The target was Zinc finger BED domain containing protein 1 from Clupeocephala, possibly a single domain of it.

Target sequence: MAVNQVSRLLGKIRRAVSFFHRSTTAAHVLEQKQEMLHLPKHRLINDVATRWNSSYEMVERYLEQQSAVYSALSALKNKDIANLTDQEVRVTENVIEIMKPLKTVTTILSTETAPSVSMILPLKTMILKSMEQNDEDTPTVRELKHAIRENLQKRYSDAGLQDFLHKCTALDPRFKTLPHLDPVQVPVI

Starting antibody Fv, numbered sequentially along its heavy chain (HC) and light chain (LC): VH: EVQLVESGPSLVKPSQTLSLTCSVTGDSIYYEFWNWIRKFPGNKLEFMGYIYGKGRTYYKPSLKSRISITRDTSKNQYFLQLNSVTAEDTATYYCARGIRYSKRSPITMDYWGQGTSVTVSS VL: DIQMTQTTSSLSASLGDGITISCRASQDVGIRLNWYQQKPDGTVKLLIYYAVLLRSGVPSRFSGSGSGTDYSLTISNLEQEDIATYFCQQARKRPTTFGGGTKLEIK

A model of the two together, with the target as the first chain:
């Protein structure tokens, strides 16, 4: 249910991003709207199908530039590229918030020079803490957090694998200094 | 569809407490931000405050000493109390649902009640 | 608090015309600017958020523009149902504040 909705939203965003990359005229109009709205002049970011973090970056940039994208599509009178509805924007922002701790962990794993196996359990623990239910979570956020928690616990439930990972963690001195990730709080304006 | 309905007295004497109820259907008041806004004679709108989360509140600083917003989630209602009213508190009072499209976006009032007129006079 | 000014308190226009309603903030609100419509019966609706984004169900003849301190609502092809008072609201800094409103009449 939520996975299918997210997949559709990613598809809508990807089509818009691709449109602005393949059309010189559209890219110019987008830049004009960014200037008029006093937004950062940042290019939209394509995602890469084999790299999860790139979809996060694509969505984050799209949301940053949403007013400029909306205004540009209107000025171009484009009928083929859909804007997100206000409800879809909200779902997309909830997804990005939930995925932010996962992006942080993935970045740590891709930039560390030490054996990554010893980091698995500490980083799994950080992710599970980030996915703890918050009283302020919407039903959609709650469902997504639950799905992520279940998937992580299932993948690492094997006793032999857990024993091996605990031993690797215990031997690595870095885990006394590994950054702690707190659950994301919804800021109030 | 979300609907908000204000109720309470239409006349309040000076120095008394104004108490209003917002009854909400179509959404749970446990989520989102639940606002009180008033419109003075002359069309000036004033944000008063909201309640959200576990009953946390934010109040406009100029009202903070006189205002209280509370809720009853079992009845899906939230409440305004404004103490020590004067004729300057005469206004139409609205309840409104506030939503945040993202954590980086501000609260936007997407559904409003019809408003209830309150006169403060002797 | 950020003060919001709508210098035109009343507008009169003909059906089919276009009009522009101005809103000015006392300081930069970074496109955190909303537009509301209040009909004569008292009903209030959100039209536009983030200065330019139409809420679902709002006719495309409504559009928003502006940045910094200066914002506008444009209504093209005016219809009878557009008779209302229009309010801007900044939502950059708490407490959120509203403009004084612009009443639109169709002659």
């Amino acid at each position: 249910m939520a996975v299918n909705q997210v997949s559709r939203l990613l598809g809508k965003i990807r089509r818009a991003v691709s449109f602005f990359h393949r059309s010189t005229t559209a890219a110019h109009v987008l830049e004009q709207k960014q200037e008029m709205l006093h937004l950062p002049k940042h290019r939209l970011i394509n995602d890469v199908a084999t790299r999860w973090n790139s979809s996060y970056e694509m969505v984050e940039r799209y949301l940053e530039q949403q007013s400029a994208v909306y205004s540009a599509l209107s000025a171009l009178k484009n009928k083929d590229i859909a804007n997100l509805t206000d409800q879809e924007v909200r779902v997309t922002e909830n997804v990005i918030e939930i995925m932010k701790p996962l992006k942080t962990v993935t970045t740590i794993l891709s930039t560390e020079t030490a054996p990554s196996v010893s980091m698995i359990l500490p980083l799994k623990t950080m992710i599970l803490k980030s996915m703890e239910q918050n009283d302020e979570d919407t039903p959609t956020v709650r469902e997504l957090k639950h799905a992520i928690r279940e998937n992580l616990q299932k993948r690492y439930s094997d006793a032999g694998l857990q024993d091996f990972l605990h031993k690797c963690t215990a031997l690595d001195p870095r885990f006394k200094t590994l950054p702690h990730l707190d659950p994301v709080q919804v800021p109030v304006i | 569809e979300v609907q908000l309905v204000e109720s309470g007295p239409s006349l309040v004497k000076p120095s008394q407490t104004l108490s209003l109820t917002c009854s909400v259907t179509g959404d749970s008041i446990y989520y989102e931000f639940w606002n009180w806004i008033r419109k003075f004679p002359g069309n000036k709108l004033e944000f008063m405050g909201y309640i959200y989360g576990k009953g946390r509140t934010y109040y406009k600083p100029s009202l903070k000493s006189r205002i209280s917003i509370t809720r009853d989630t079992s009845k899906n209602q939230y409440f305004l109390q404004l103490n020590s009213v004067t004729a300057e508190d005469t206004a139409t009072y609205y309840c409104a649902r506030g939503i945040r499209y993202s954590k980086r976006s501000p609260i936007t009032m997407d559904y409003w009640g019809q408003g209830t007129s309150v006169t403060v006079s002797s | 608090d950020i003060q919001m000014t709508q210098t035109t308190s009343s507008l009169s226009a003909s059906l089919g015309d276009g009009i522009t309603i101005s809103c000015r903030a006392s300081q930069d609100v970074g496109i955190r600017l909303n537009w509301y419509q209040q009909k004569p019966d008292g009903t209030v609706k959100l039209l536009i958020y983030y200065a330019v984004l139409l809420r679902s169900g709002v006719p495309s003849r409504f559009s928003g523009s502006g940045s910094g301190t200066d914002y506008s609502l444009t209504i093209s092809n005016l219809e009878q149902e557009d008779i209302a008072t229009y309010f801007c609201q900044q939502a950059r800094k708490r407490p959120t504040t509203f403009g004084g409103g612009t009443k639109l009449e169709i002659k």

All structures and changes in binding were computational predictions, and none was confirmed by measurement.

Step 1 made HC R56N/R100L in the starting design. HC R56 (CDR-H2) had formed a salt bridge with target E136, and HC R100 (CDR-H3) had grazed target R90. The pair was predicted to render the binder far less potent. No reliable pose emerged. Removing two positive charges may have been costly against this acidic surface, but their effects could not be separated.

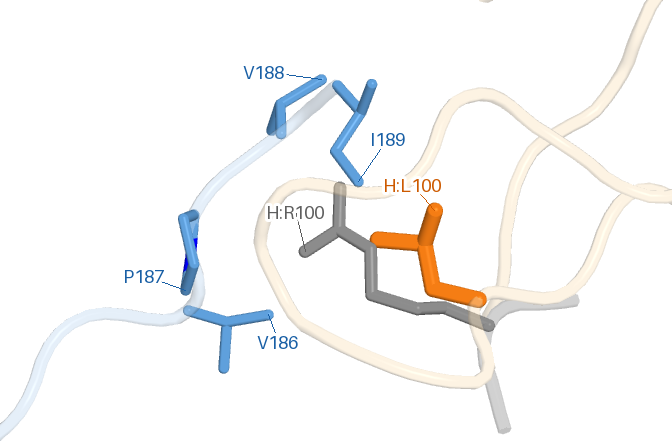
HC R100L overlaid on the earlier pose near target V186 to I189, with the old side chain gray, the new one orange and target residues blue. These views use one predicted model apiece and draw its polar contacts as dashes; the description keeps to bonds found in a majority of the models.

Step 2 tried HC G53A/LC R55Y. HC G53 (CDR-H2) had lightly touched target E136, while LC R55 (CDR-L2) had made a salt bridge with target D86. With these mutations introduced, binding was expected to weaken sharply. The complex could not be modelled with confidence. A rigid ring may have fitted poorly where the flexible arginine lay, though the alanine could also have contributed.

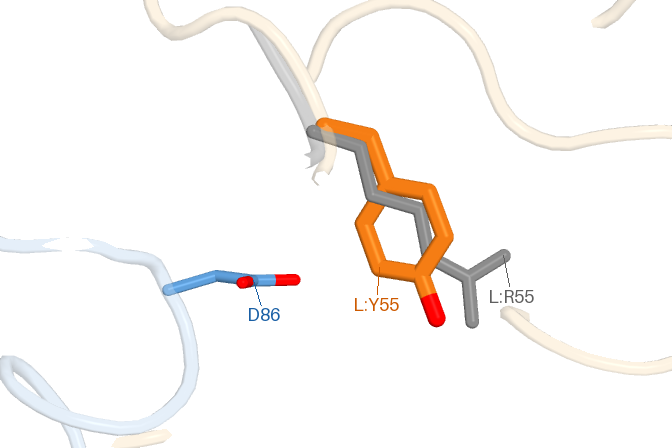
LC R55Y overlaid on the earlier pose beside target D86.

Step 3 tested LC L53F in CDR-L2, where the leucine had rested against Q66 and Y70 on a target helix. The mutation seemed to hurt predicted binding badly. No dependable pose remained. Phenylalanine kept the hydrophobic character, so its larger, flatter shape was the likely problem.

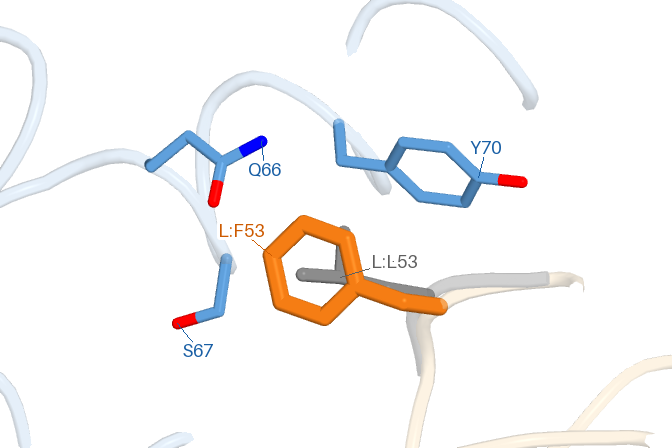
LC L53F with target Q66, S67 and Y70.

Step 4 made HC S102N in CDR-H3, where the serine had lain against target E93. It rendered the binder more potent in the prediction and became the current lead. The asparagine also packed against target E93, so that contact alone did not explain the gain. The loop may have settled differently, since HC R104 now paired with target E60 instead of E93.

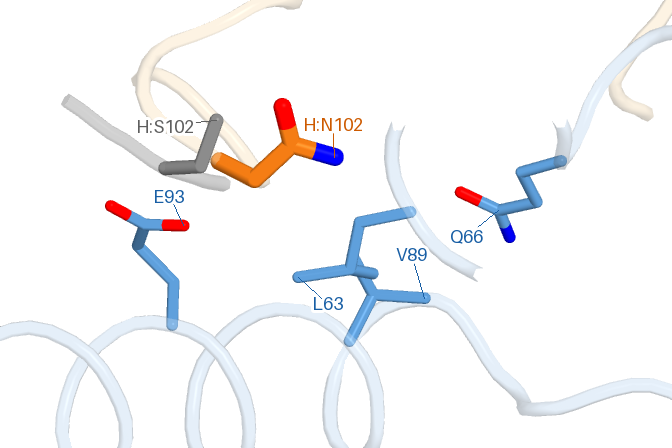
HC S102N with target L63, Q66, V89 and E93.

Step 5 tried HC K103R/LC V52T. HC K103 (CDR-H3) had packed against target E93, made a backbone hydrogen bond to it, and formed a salt bridge with target E97 near the like-charged K100. LC V52 (CDR-L2) had rested on target S67. With the pair introduced, modelled binding fell steeply. The pose became uncertain. Charge was conserved, which suggested sensitivity to side-chain shape or polarity at one site or both.

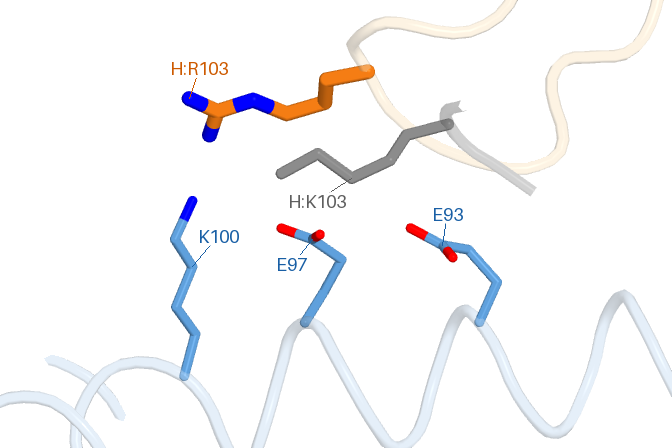
HC K103R overlaid on the earlier pose with target E93, E97 and K100.

Step 6 tested LC R55A/S56R in CDR-L2. In the current lead, LC R55 had only brushed target D86, while LC S56 had hydrogen-bonded to it through both backbone and side chain. The mutations appeared very harmful to predicted binding. No trustworthy pose was found. Moving the arginine along by one position sacrificed a long side chain and a hydroxyl, either of which may have mattered.

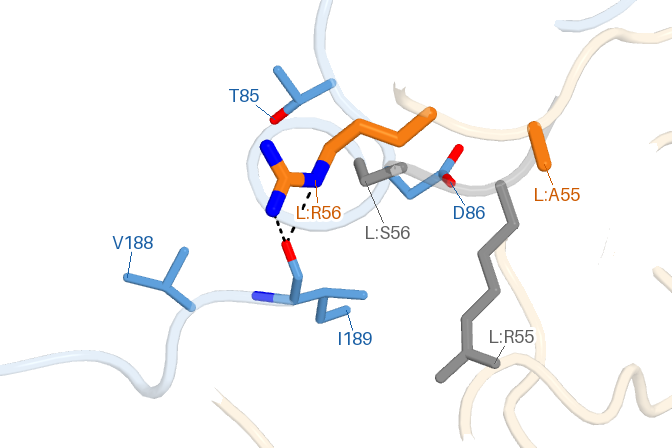
LC R55A/S56R with target T85, D86, V188 and I189.

Step 7 made HC R104K/LC V52L. HC R104 (CDR-H3) had formed its salt bridge with target E60 and packed against target L63 and E64, and LC V52 had contacted target S67. The pair was computed to leave the binder much less potent. The binder could not be placed reliably. Leucine may have crowded the target helix, although the lysine's share was unknown.

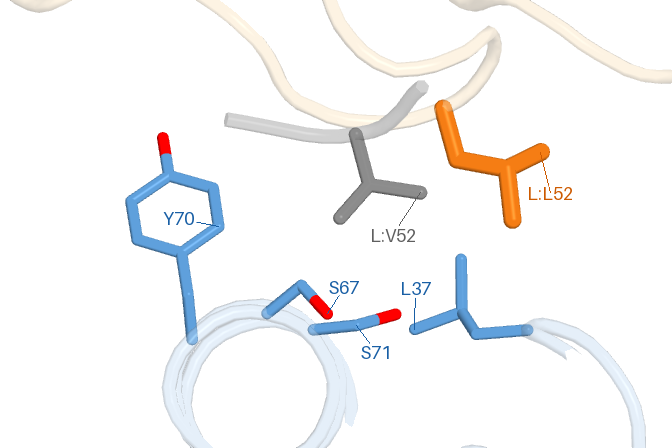
LC V52L with target L37, S67, Y70 and S71.

Step 8 tried LC Y49L/L53S. The framework residue LC Y49 had packed against target D86, and LC L53 against target Q66 and Y70. Once these were introduced, binding was expected to drop substantially. No convincing pose resulted. Both side chains had shrunk, plausibly stripping away packing surface across the two target helices.

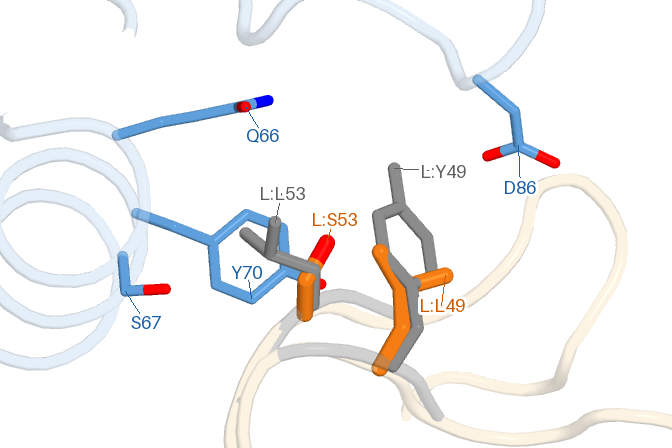
LC Y49L/L53S overlaid on the earlier pose with target Q66, S67, Y70 and D86.

Step 9 tested HC R104I/LC Y50N. HC R104 had contacted target E60, L63 and E64, and LC Y50 (CDR-L2) had made a backbone hydrogen bond to target S67. The pair seemed to help predicted binding and was carried forward as the current lead. HC I104 made no lasting target contact, while LC N50 kept the backbone bond. HC N102 and K103 lost contacts with target E93, but LC R55 packed against target D86 and regained its salt bridge. Trimming two large side chains may have let CDR-L2 seat better, though neither mutation could be credited alone.

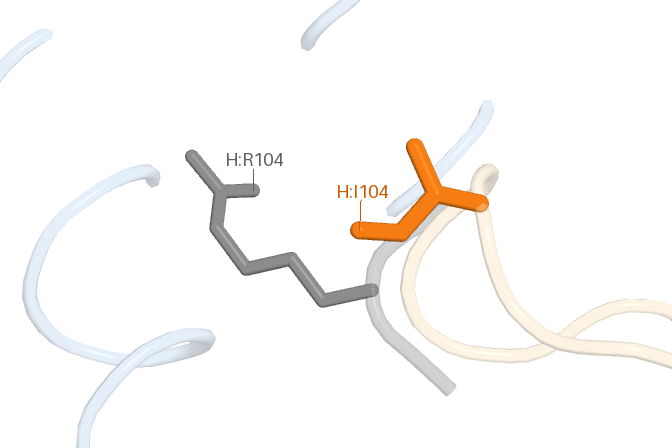
HC R104I with the old binder overlaid on the new pose and no target residue close enough to draw.

Step 10 made HC Y30T/G53S, in CDR-H1 and CDR-H2. Both old residues had skimmed target D135, and HC G53 also target E136. The pair was predicted to make the binder more potent and became the current lead. HC T30 lightly touched both acidic residues and HC S53 only target E136, while HC K103 lost its salt bridge with target E97. Small hydroxyl side chains may have suited this polar loop, but the contacts offered no clear explanation.

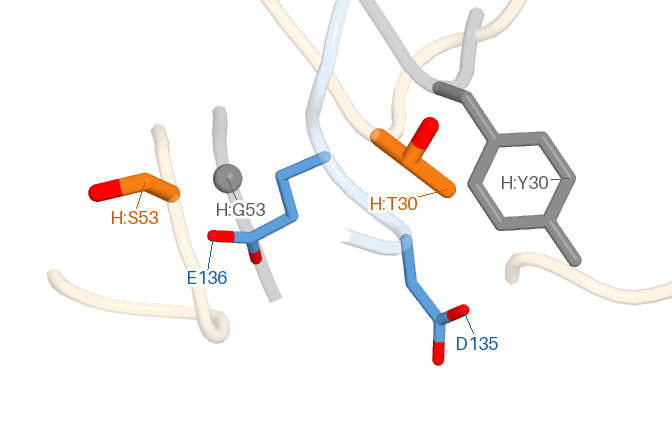
HC Y30T/G53S with target D135 and E136.

Step 11 tried LC R55N, replacing the arginine that had formed a salt bridge with target D86. With this mutation introduced, computed binding weakened greatly. The model gave no credible pose. Asparagine was both neutral and shorter, so lost reach was as plausible a cause as lost charge.

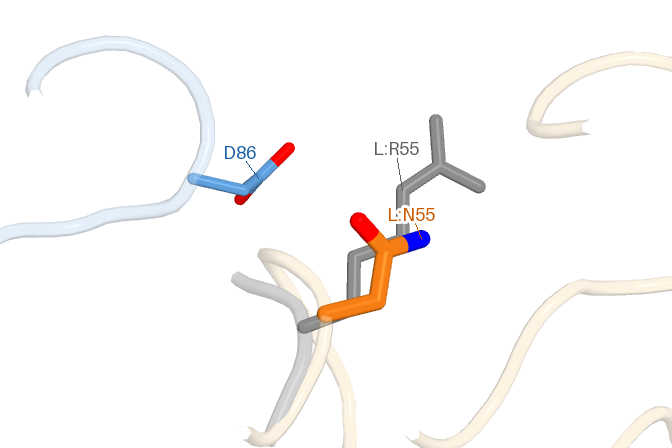
LC R55N overlaid on the earlier pose beside target D86.

Step 12 tested LC Y49M/L54M. LC Y49 had rested on target D86, and LC L54 (CDR-L2) had just reached target Y70. The mutations seemed to hurt modelled binding. LC M49 held no consistent target contact, and LC M54 still only grazed target Y70. Losing the ring's packing was a likely contributor, although it was not isolated.

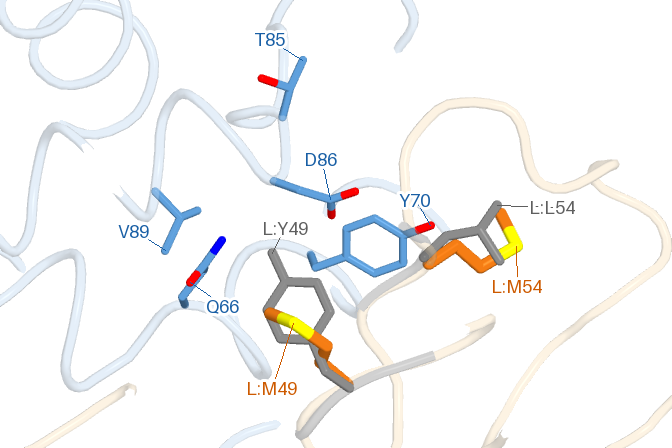
LC Y49M/L54M with target Q66, Y70, T85, D86 and V89.

Step 13 made HC Y31Q/LC L54I. HC Y31 (CDR-H1) had packed along the target loop from E136 to P139, while LC L54 had brushed target Y70. The pair rendered the binder less potent in the prediction. HC Q31 hydrogen-bonded to the backbone of target D137, LC I54 packed against target Y70, and LC S56 gained a hydrogen bond to target D86. These additions may not have offset the loss of the broad aromatic contact and of HC K54's packing on target E136.

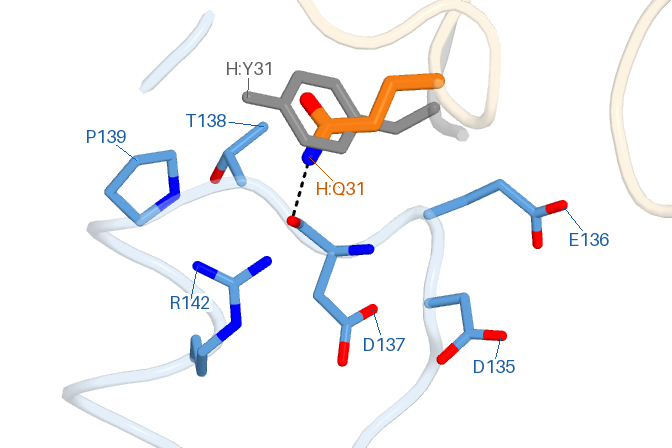
HC Y31Q with the target stretch from D135 to P139 and R142.

Step 14 tried LC R55M, again at the salt bridge with target D86. With it introduced, binding was expected to stay about the same, and the current lead was retained. Methionine packed against target D86, and LC S56 gained a hydrogen bond there. Set beside the asparagine result, this suggested that a long, flexible side chain mattered more than the charge.

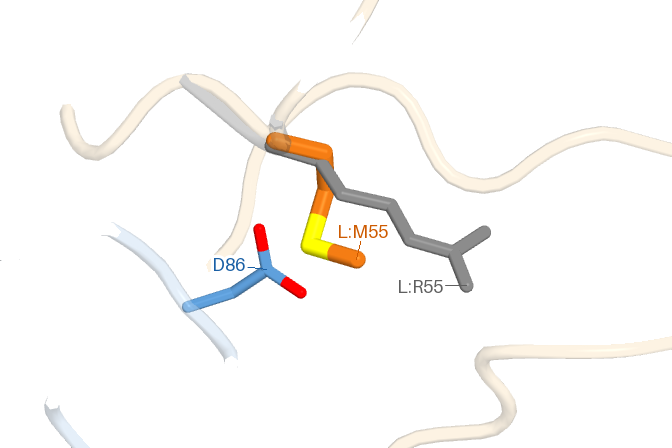
LC R55M beside target D86.

Step 15 tested HC K103R/LC V52G. HC K103 had sat near the like-charged target K100, and LC V52 against target S67. The pair appeared to damage predicted binding severely. The pose shifted, and LC G52 scarcely reached target S67. HC R103 packed against target E97, made a backbone hydrogen bond to it, and formed a salt bridge with target D137 near the like-charged K145. CDR-H2 gained contacts with target D135 and E136, but HC Y31 left target T138 and P139, and HC K54 lost its backbone bond to target E136. The new contacts apparently did not repay those lost.

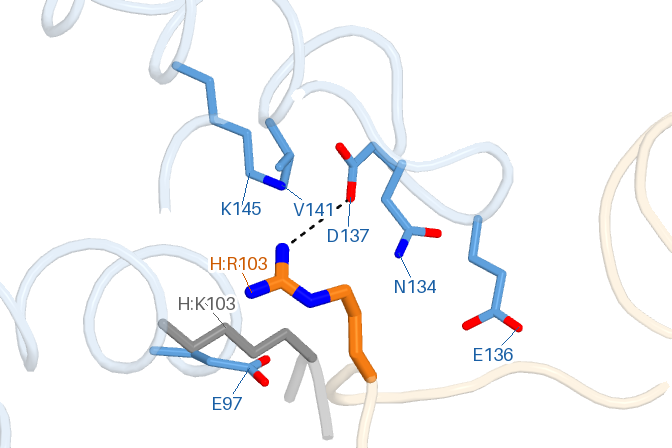
HC K103R with the old binder overlaid on the new pose, showing target E97, N134, E136, D137, V141 and K145.

Step 16 made LC L54D, where the leucine had made only glancing contact with target Y70. The mutation was predicted to leave the binder less potent. Aspartate packed against target Y70 and hydrogen-bonded to it, while HC N102 lost its backbone bond to target E93. As methionine and isoleucine had also appeared in poorer variants, leucine may have served mainly to shape CDR-L2.

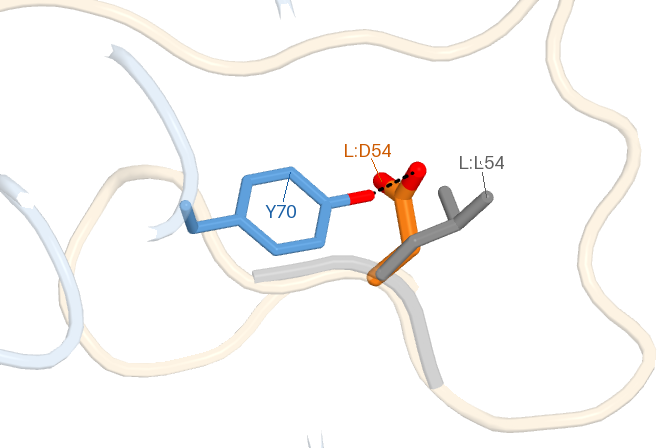
LC L54D beside target Y70.

Step 17 tried HC G55K/LC Y49F. HC G55 (CDR-H2) had lightly touched target E136, and LC Y49 had packed against target D86. With both introduced, binding was expected to weaken markedly. No pose could be assigned with confidence. The loop may have needed glycine's flexibility, or the tyrosine its hydroxyl, and the pairing left this open.

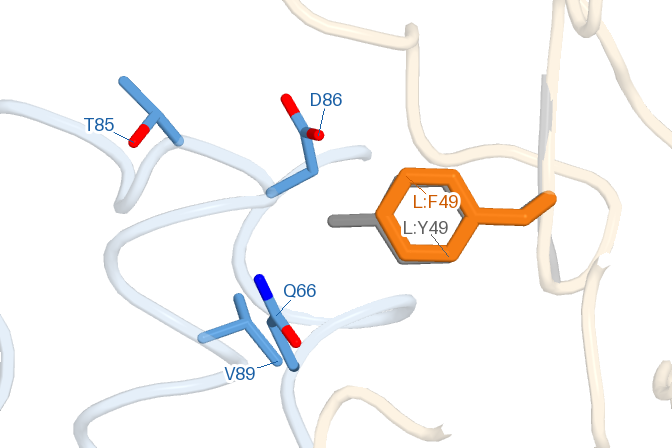
LC Y49F overlaid on the earlier pose with target Q66, T85, D86 and V89.

The best design was the lead from step 10, carrying HC Y30T/G53S/S102N/R104I and LC Y50N. It was predicted to bind far better than the start, with moderate confidence in the modelled interface.

Final sequence: VH: EVQLVESGPSLVKPSQTLSLTCSVTGDSITYEFWNWIRKFPGNKLEFMGYIYSKGRTYYKPSLKSRISITRDTSKNQYFLQLNSVTAEDTATYYCARGIRYNKISPITMDYWGQGTSVTVSS VL: DIQMTQTTSSLSASLGDGITISCRASQDVGIRLNWYQQKPDGTVKLLIYNAVLLRSGVPSRFSGSGSGTDYSLTISNLEQEDIATYFCQQARKRPTTFGGGTKLEIK

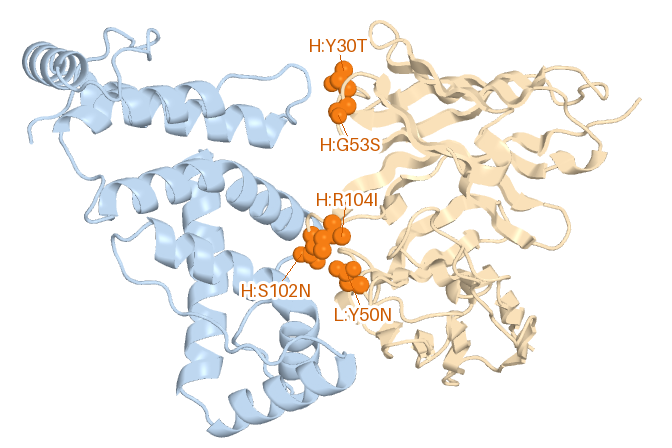
The whole final complex, with the target pale blue, the binder pale orange and the side chains that differ from the start as orange spheres.

Overall, the predictions favored a closely fitted LC surface on the target helices. Target Q66, S67 and Y70 were met by LC N50, V52 and L53, with medium-sized aliphatic side chains preferred at the latter two. Target D86 was best served by tyrosine at LC 49, a long, flexible arginine or methionine at LC 55, and serine at LC 56. LC I31 and S67 added contacts along target M36 to H38.

On the HC, the models favored aromatic packing by Y31 on target E136 to P139 and by Y101 on target D86, V89 and R90. Complementary charges joined HC E32 to target R90 and HC R71 to target E136, which HC K54 also contacted. Asparagine was preferred to serine at HC 102 beside target E93. Small hydroxyl residues at HC 30 and 53 helped as a pair, as did HC I104 with LC N50.

The predictions argued most clearly against phenylalanine at LC 53, asparagine at LC 55 and aspartate at LC 54, each tested alone. Replacing LC Y49, LC V52, HC Y31 or HC K103 also fared poorly, though only in combinations. Preserving shape and packing appeared to count for more than adding salt bridges or hydrogen bonds.